# Substitutions in a minibinder directed at a Streptomyces SMI1/KNR4 family protein

Target, the SMI1/KNR4 family protein: MDYSDFETLLEQVRSTHPFWFEGFEGWRASEGEIADVEANFRVVLPAAYRRFMTTVGGGGFGFLDIFPLGPRQGSVEDFQSVNGEPWWDANFVAFSPVGTGDLWGFMVENGVCLDQVTFLDHETRDVVSENQEFLEFLVSKALQP

Starting minibinder: PNLANLSEPQKAIYFRLVRKEVERRKEAAGAGSLSEGEIEEIEREVQEEMYEKVTEAWEKYAQ

Co-folded model of the target and the binder:
Amino acid sequence: MDYSDFETLLEQVRSTHPFWFEGFEGWRASEGEIADVEANFRVVLPAAYRRFMTTVGGGGFGFLDIFPLGPRQGSVEDFQSVNGEPWWDANFVAFSPVGTGDLWGFMVENGVCLDQVTFLDHETRDVVSENQEFLEFLVSKALQP
Amino acid sequence: PNLANLSEPQKAIYFRLVRKEVERRKEAAGAGSLSEGEIEEIEREVQEEMYEKVTEAWEKYAQ
């Protein structure tokens, strides 16, 4: 789905189900913060994810928690602290906690994030494709109960 | 509150609201100014308030 269609759907869902977004922080990233993260982690983030983070922002987005790109007042975790752990897999960047200790993120190949969302099991380190790109994933996981 | 009465979507919103409101009240009181007992009282009050908010709002928007 393209981003303008996502924005139209998001506005419709927020209008019809405002309680799903009660307490949503909307911690937006600047273009500079995006660039710093890409340089620090040596990755190119998916275009739709970058646009979402600069226009909508992280936090409790519908039924999904999305890490802010860096520390924010009131945030428990953020993209940089989670992905910056010394034992972290360089071939995966996480953007959302599943709530079980597991994570959703993007696999990285040759410094470029793949567009499909991937589940990472924190105990086994197994990965499973969600078979959805970022925006479709948000529609299915954040914008539906 | 009895969380067994909440659906998984209701629990997701409930826990987010509890976490956010507890943190807000702790910050309003000042970092490190609260005893363990005072924190527990805040948690109990917030848990009850957010449970009522979630169940009441969900009944209104149950669709």

The site on the target comprised an aromatic patch, formed by helical Phe19 and Trp20 with loop residue Phe63, and neighbouring loops rich in glycine and acidic residues. In the starting design, binder helix 1 laid Pro9, Ile13 and Leu17 against the patch and reached the loops with Arg16, Lys20 and Glu27. Binder helix 2 contributed Lys53, Val54, Ala57 and Trp58.

All structures and binding outcomes were computed predictions, not measurements. Each variant was made from the best design so far, termed the parent sequence. Below, residues belong to the binder unless assigned to the target.

(1) L17M/Q63R replaced Leu17, which lay against target Phe19 and Glu22, and the terminal Gln63, which grazed target His17. With these substitutions, the binder was predicted to hold the target less firmly, and they were dropped. No reliable pose emerged. The more flexible methionine may have fitted the patch less well, but neither substitution was isolated.

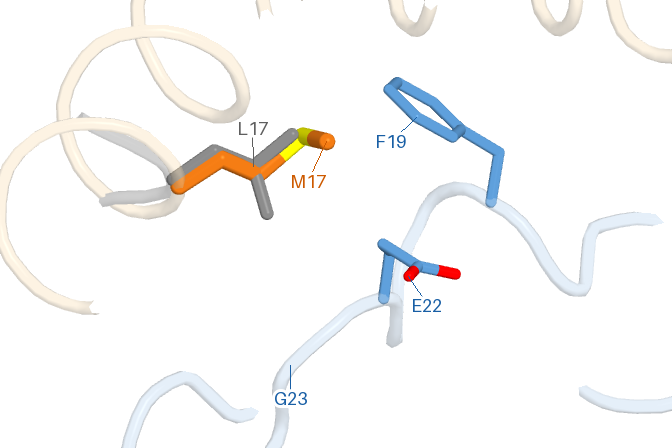
L17M beside target Phe19, Glu22 and Gly23, with the old side chain gray, the new one orange and target residues blue. Dashes in these pictures mark polar contacts in a single prediction; only those that persist from model to model count as bonds in the text.

(2) K53R/W58F altered helix 2, where Lys53 formed a salt bridge with target Glu22 and Trp58 covered target Phe19, Trp20 and Phe63. Carrying both, the binder was greatly improved in predicted binding and became the parent sequence. Arg53 kept the bridge and reached target Phe19, while Phe58 retained only target Phe63. Tyr61 met target His17, Lys20 traded its hydrogen bond to target Gly23 for a salt bridge with target Glu25, and Glu27 lost its bond to target Gln73. Arginine's flat, charged group plausibly suited adjacent acidic and aromatic partners, although either substitution could have produced the gain.

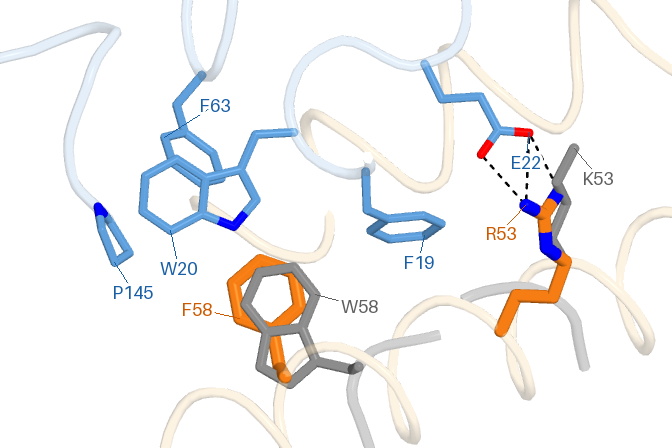
K53R/W58F with target Phe19, Trp20, Glu22 and Phe63.

(3) A57E lengthened a helix 2 side chain resting on target Phe19. The variant was predicted to engage the target more strongly than the parent sequence and replaced it. Glu57 still touched target Phe19, which Phe58 now also reached. Fuller coverage of that ring may explain the gain, since no salt bridge to the target was added.

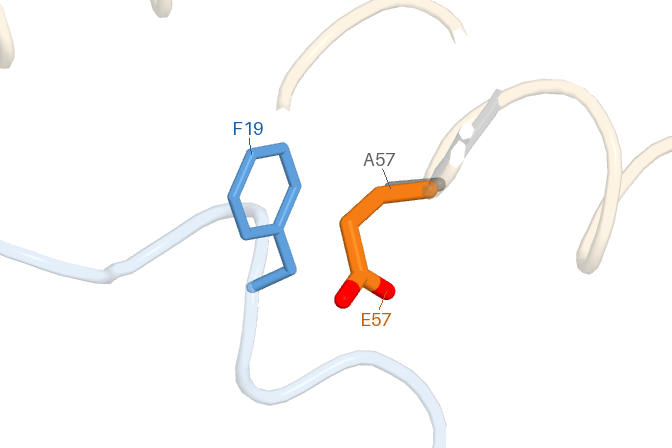
A57E beside target Phe19.

(4) F58I removed a ring that contacted target Phe19 and Phe63. Computed affinity moved downward, and Phe58 was kept. Ile58 touched both residues and target Trp20, but Arg16 lost its hydrogen bond to the backbone of target Glu22, and Tyr61 left target His17. The β-branched side chain may have changed how the helices sat on the patch.

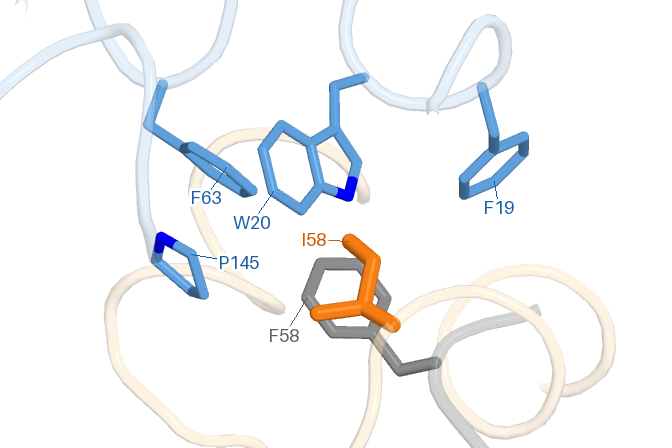
F58I with target Phe19, Trp20, Phe63 and Pro145.

(5) Y61L replaced the tyrosine near the end of helix 2 that leaned on target His17. The variant was predicted to bind about as well as the parent sequence, which was retained. Leu61 contacted target Trp20 instead, and Arg19 gained a salt bridge with target Glu25. The gains and the loss apparently balanced.

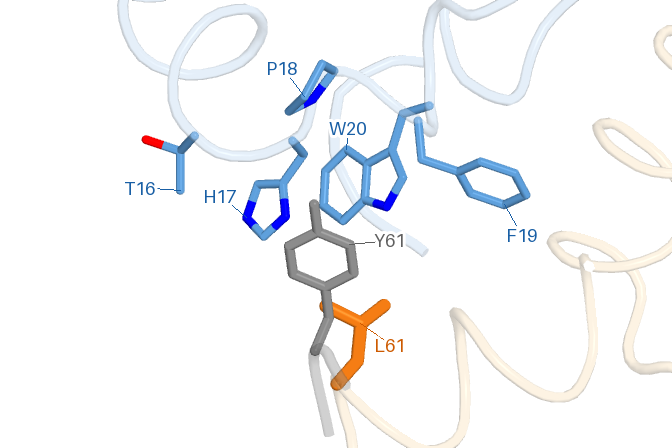
Y61L with target His17, Phe19 and Trp20.

(6) Y61F removed only the hydroxyl from the same tyrosine beside target His17. The modelled binder held the target about as firmly, and the parent sequence stood. Phe61 touched target His17, Trp20 and Pro145, suggesting that the hydroxyl was dispensable and that extra nonpolar contact here added little.

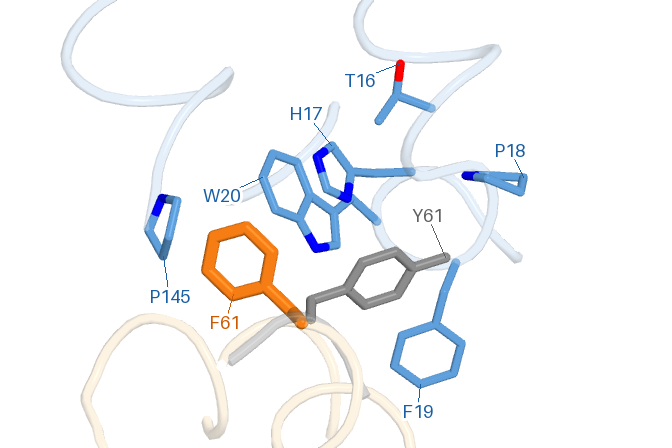
Y61F with target His17, Trp20 and Pro145.

(7) R53E reversed the charge of the arginine that lay on target Phe19 and paired with target Glu22. Carrying it, the binder was severely impaired in predicted binding, and Arg53 was kept. Glu53 still touched the ring, but the salt bridge was gone. Attraction to target Glu22 had probably become repulsion.

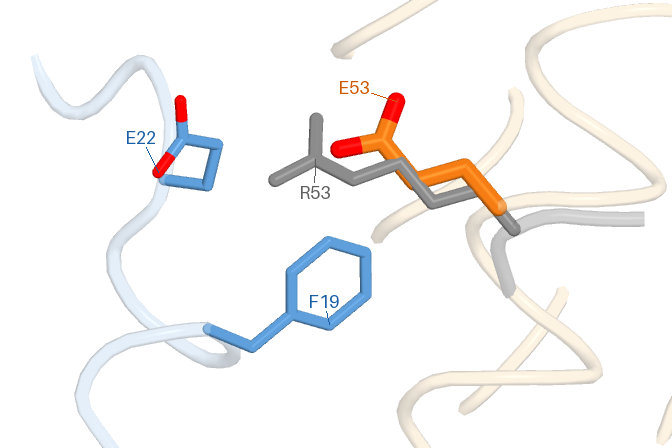
R53E with target Phe19 and Glu22.

(8) R16E replaced the helix 1 arginine that hydrogen-bonded to the backbone of target Trp20, Glu22, Gly60 and Gly62. The variant was predicted to engage the target far less strongly and was discarded. It could not be placed with confidence. A carboxylate cannot donate hydrogen bonds to carbonyls and was probably repelled by nearby target Glu22, Glu25 and Asp65.

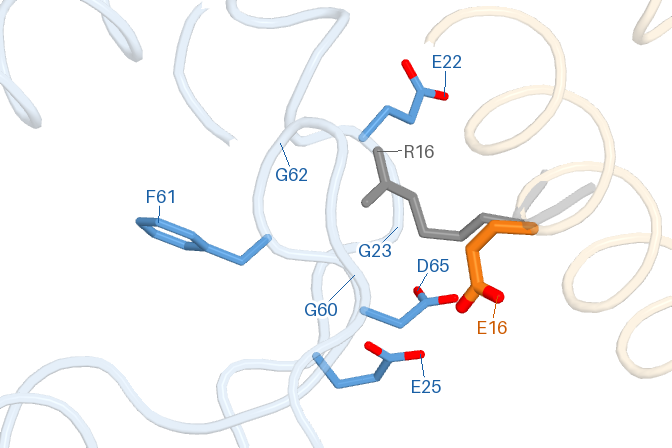
R16E, overlaid on the parent pose, with target Glu22, Glu25, Gly60, Gly62 and Asp65.

(9) P1M/R16W/Y61E changed Pro1, which had no persistent target contact, the backbone-bonding Arg16, and Tyr61 beside target His17. Computed affinity moved upward, and all three were carried forward. Trp16 lay against target Gly23, Gly60, Leu64 and Asp65 and bonded to the backbone of target Gly62. Glu61 hydrogen-bonded to target His17 and Trp20, while Met1 remained free. Arg19 formed salt bridges with target Glu25 and Asp65, as Lys20 shifted from target Glu25 to the backbone of target Glu22. Positions 16 and 61 were the likelier contributors, but their effects could not be separated.

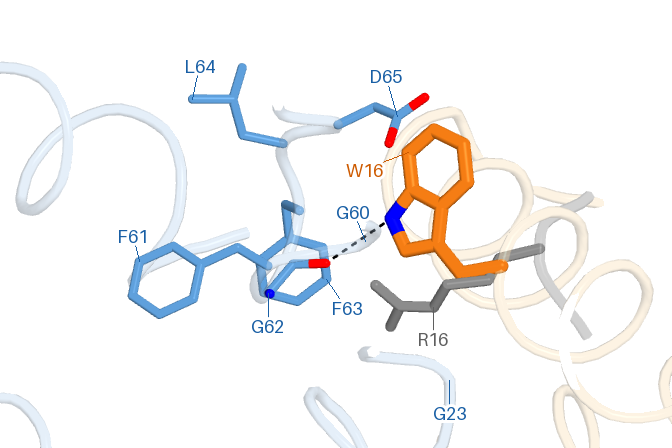
R16W with target Gly23, Gly60, Gly62, Leu64 and Asp65.

(10) L17Q/F58L altered Leu17, which touched target Phe19, Glu22 and Gly23, and Phe58, which touched target Phe19 and Phe63. Relative to the parent sequence, the variant was expected to bind far worse and was set aside. No dependable complex was obtained. Either substitution could have reduced nonpolar coverage of the aromatic patch.

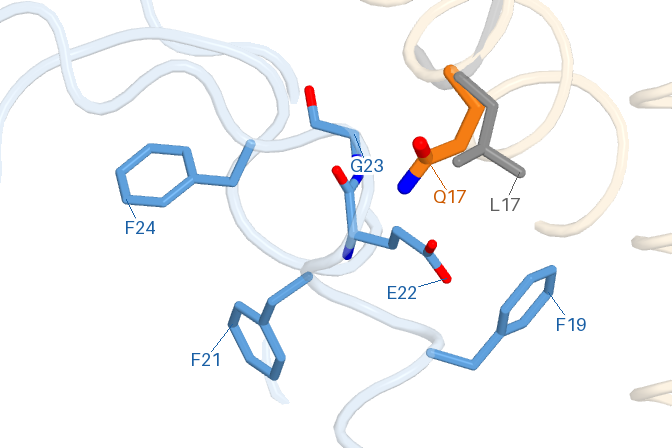
L17Q, overlaid on the parent pose, with target Phe19, Glu22 and Gly23.

(11) E27N shortened and neutralized a helix 1 residue that only brushed target Gln73. With it, the binder was predicted to hold the target far less firmly, and Glu27 was kept. The pose was uncertain, and so marginal a contact did not explain the loss. Asparagine's low helix propensity was one possible cause.

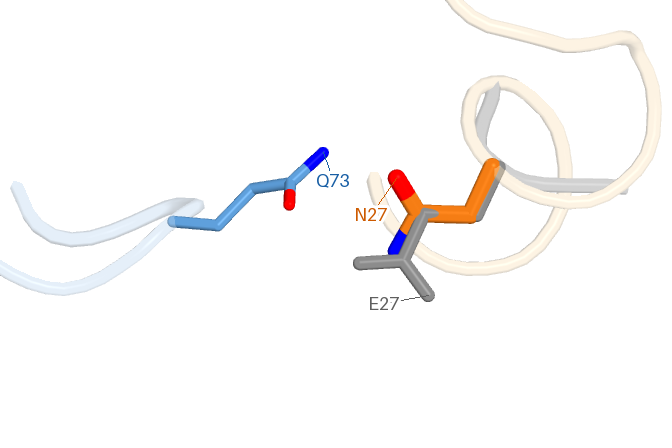
E27N, overlaid on the parent pose, beside target Gln73.

(12) E23R replaced the helix 1 glutamate that hydrogen-bonded to target Gln73 and rested against it and target Gly74. Predicted binding was greatly impaired, and the parent sequence stood. New contacts could not be assigned. Arginine is longer and cannot accept a side-chain hydrogen bond, so it may have broken the attachment to this loop.

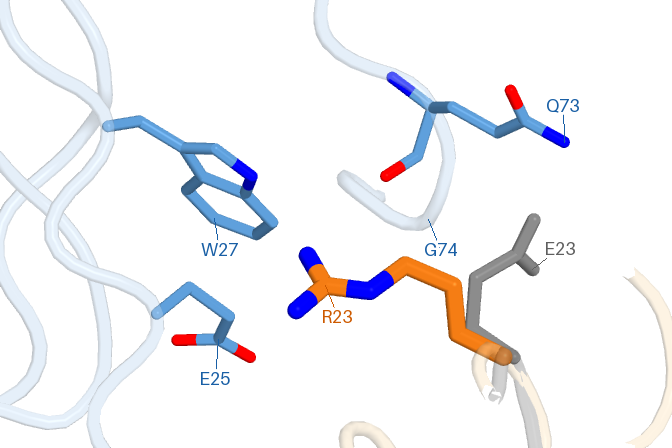
E23R, overlaid on the parent pose, with target Glu25, Trp27, Gln73 and Gly74.

(13) K20F/E27R changed Lys20, which bonded to the backbone of target Glu22 and Phe24 and touched target Gly23, and Glu27 at the edge of target Gln73. The variant was predicted to engage the target about as strongly as the parent sequence and was not adopted. Phe20 lay on target Gly23 and Glu25, Arg27 met target Gln73, and Trp16 left target Gly23. New packing may have offset the lost hydrogen bonds, and an acid at position 27 appeared unnecessary in this combination.

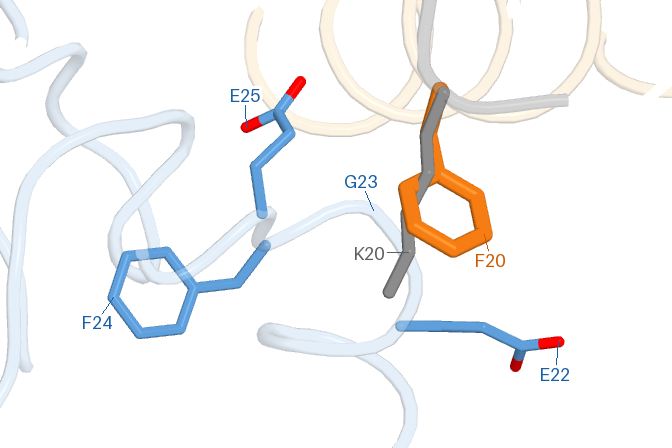
K20F with target Glu22, Gly23, Phe24 and Glu25.

(14) R19K/E23D/E61Q made conservative changes to Arg19, paired with target Glu25 and Asp65; Glu23, bonded to target Gln73; and Glu61, bonded to target His17 and Trp20. Computed affinity fell steeply, and none was retained. No trustworthy pose was found. These polar contacts may depend on exact reach and geometry, but no single substitution could be blamed.

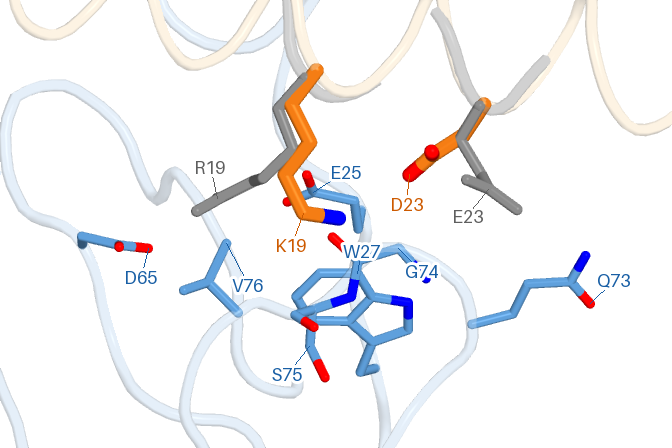
R19K/E23D, overlaid on the parent pose, with target Glu25, Trp27, Asp65 and Gln73.

(15) A12L/E23N/E57F replaced Ala12 of helix 1, against target Phe63; Glu23, at target Gln73 and Gly74; and Glu57, on target Phe19. The variant was expected to bind far worse than the parent sequence and was dropped. Its placement was unresolved. Crowding of the patch by larger side chains and shortened reach at position 23 were both plausible causes.

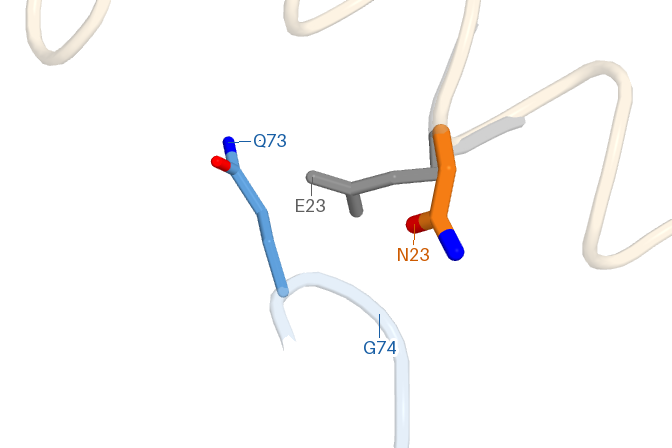
E23N, overlaid on the parent pose, with target Gln73 and Gly74.

(16) L17Q alone put an amide in place of the leucine against target Phe19, Glu22 and Gly23. The modelled binder held the target far less firmly, and Leu17 was kept. Gln17 exchanged that packing for a hydrogen bond to the backbone of target Phe19. Trp16 gained target Phe21 but left target Asp65, and Glu61 settled against target Trp20, while Lys20 and Glu23 lost their bonds to target Phe24 and Gln73, respectively. Nonpolar packing here probably helped seat helix 1, and its loss could have sufficed to explain variant 10.

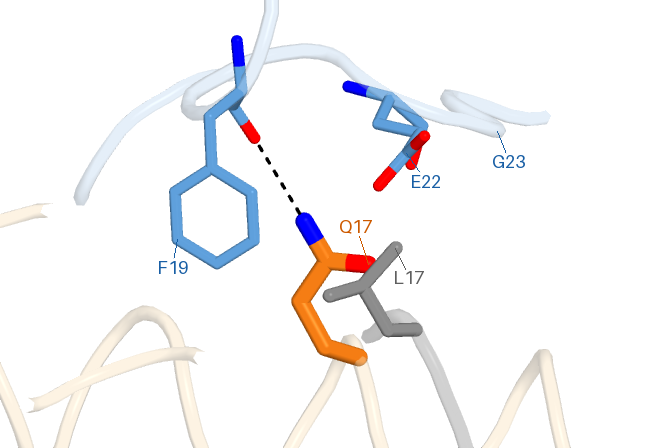
L17Q with target Phe19, Glu22 and Gly23.

(17) W16S removed the tryptophan that contacted target Gly23, Gly60, Gly62, Leu64 and Asp65. Carrying it, the binder was improved in predicted binding and became the parent sequence. Ser16 touched only target Gly23, Arg19 gained contact with target Trp27, and Glu61 lost its bond to target His17. The contacts did not readily explain the gain, although a small residue may have let helix 1 fit the loops with less strain.

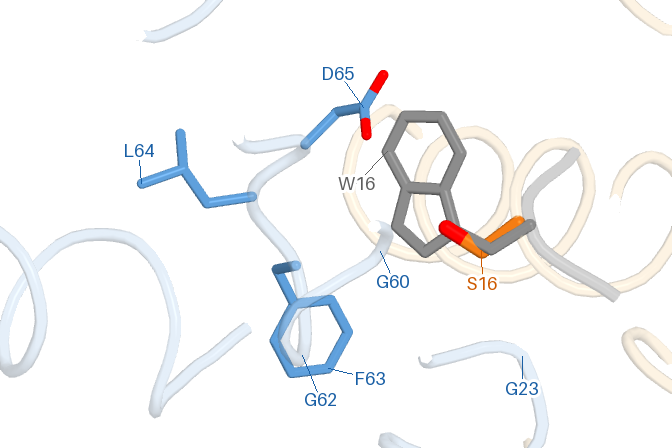
W16S with target Gly23, Gly60, Gly62, Leu64 and Asp65.

(18) E23S/E57L replaced Glu23, at target Gln73 and Gly74, and Glu57, on target Phe19. The variant was predicted to engage the target far less strongly than the parent sequence and was discarded. No reliable arrangement emerged. Serine was probably too short to reach the loop, consistent with the losses in every variant altered at position 23, but Leu57 may also have contributed.

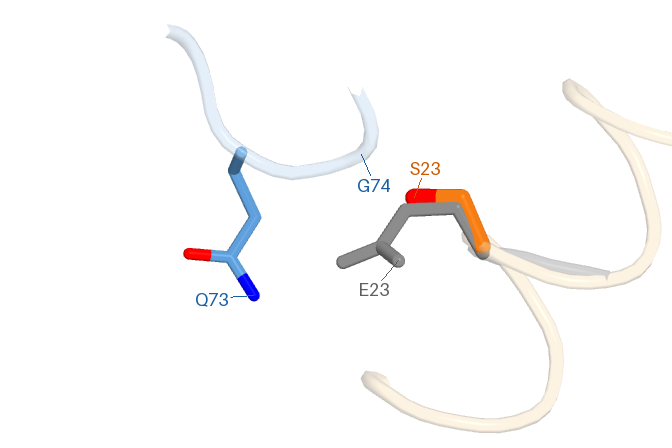
E23S, overlaid on the parent pose, with target Gln73 and Gly74.

The best design was variant 17, which differed from the start by P1M/R16S/K53R/A57E/W58F/Y61E. It was predicted to bind far better than the starting minibinder, with a confidently modelled interface.

Final sequence: MNLANLSEPQKAIYFSLVRKEVERRKEAAGAGSLSEGEIEEIEREVQEEMYERVTEEFEKEAQ

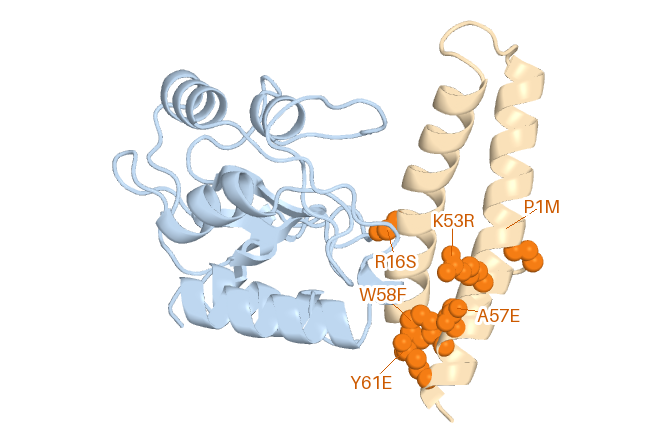
The final complex, with the target pale blue, the binder pale orange and side chains that differ from the start as orange spheres.

Overall, the predictions favored nonpolar coverage of target Phe19, Trp20 and Phe63, supplied by binder Pro9, Ala12, Ile13, Leu17 and Phe58. Around that patch, they preferred glutamate to alanine at position 57, and Arg53 bridging to target Glu22. The target loops were served by long polar side chains on helix 1: Arg19 for target Glu25, Asp65 and Trp27, Lys20 for the target backbone, and Glu23 for target Gln73. Position 16 did best with a small serine, while position 61 tolerated several side chains and ended as a glutamate bonded to target Trp20. The predictions disfavored acids at positions 16 and 53, glutamine at 17, asparagine at 27, isoleucine at 58 and every variant that replaced Glu23, although only arginine was tested there alone.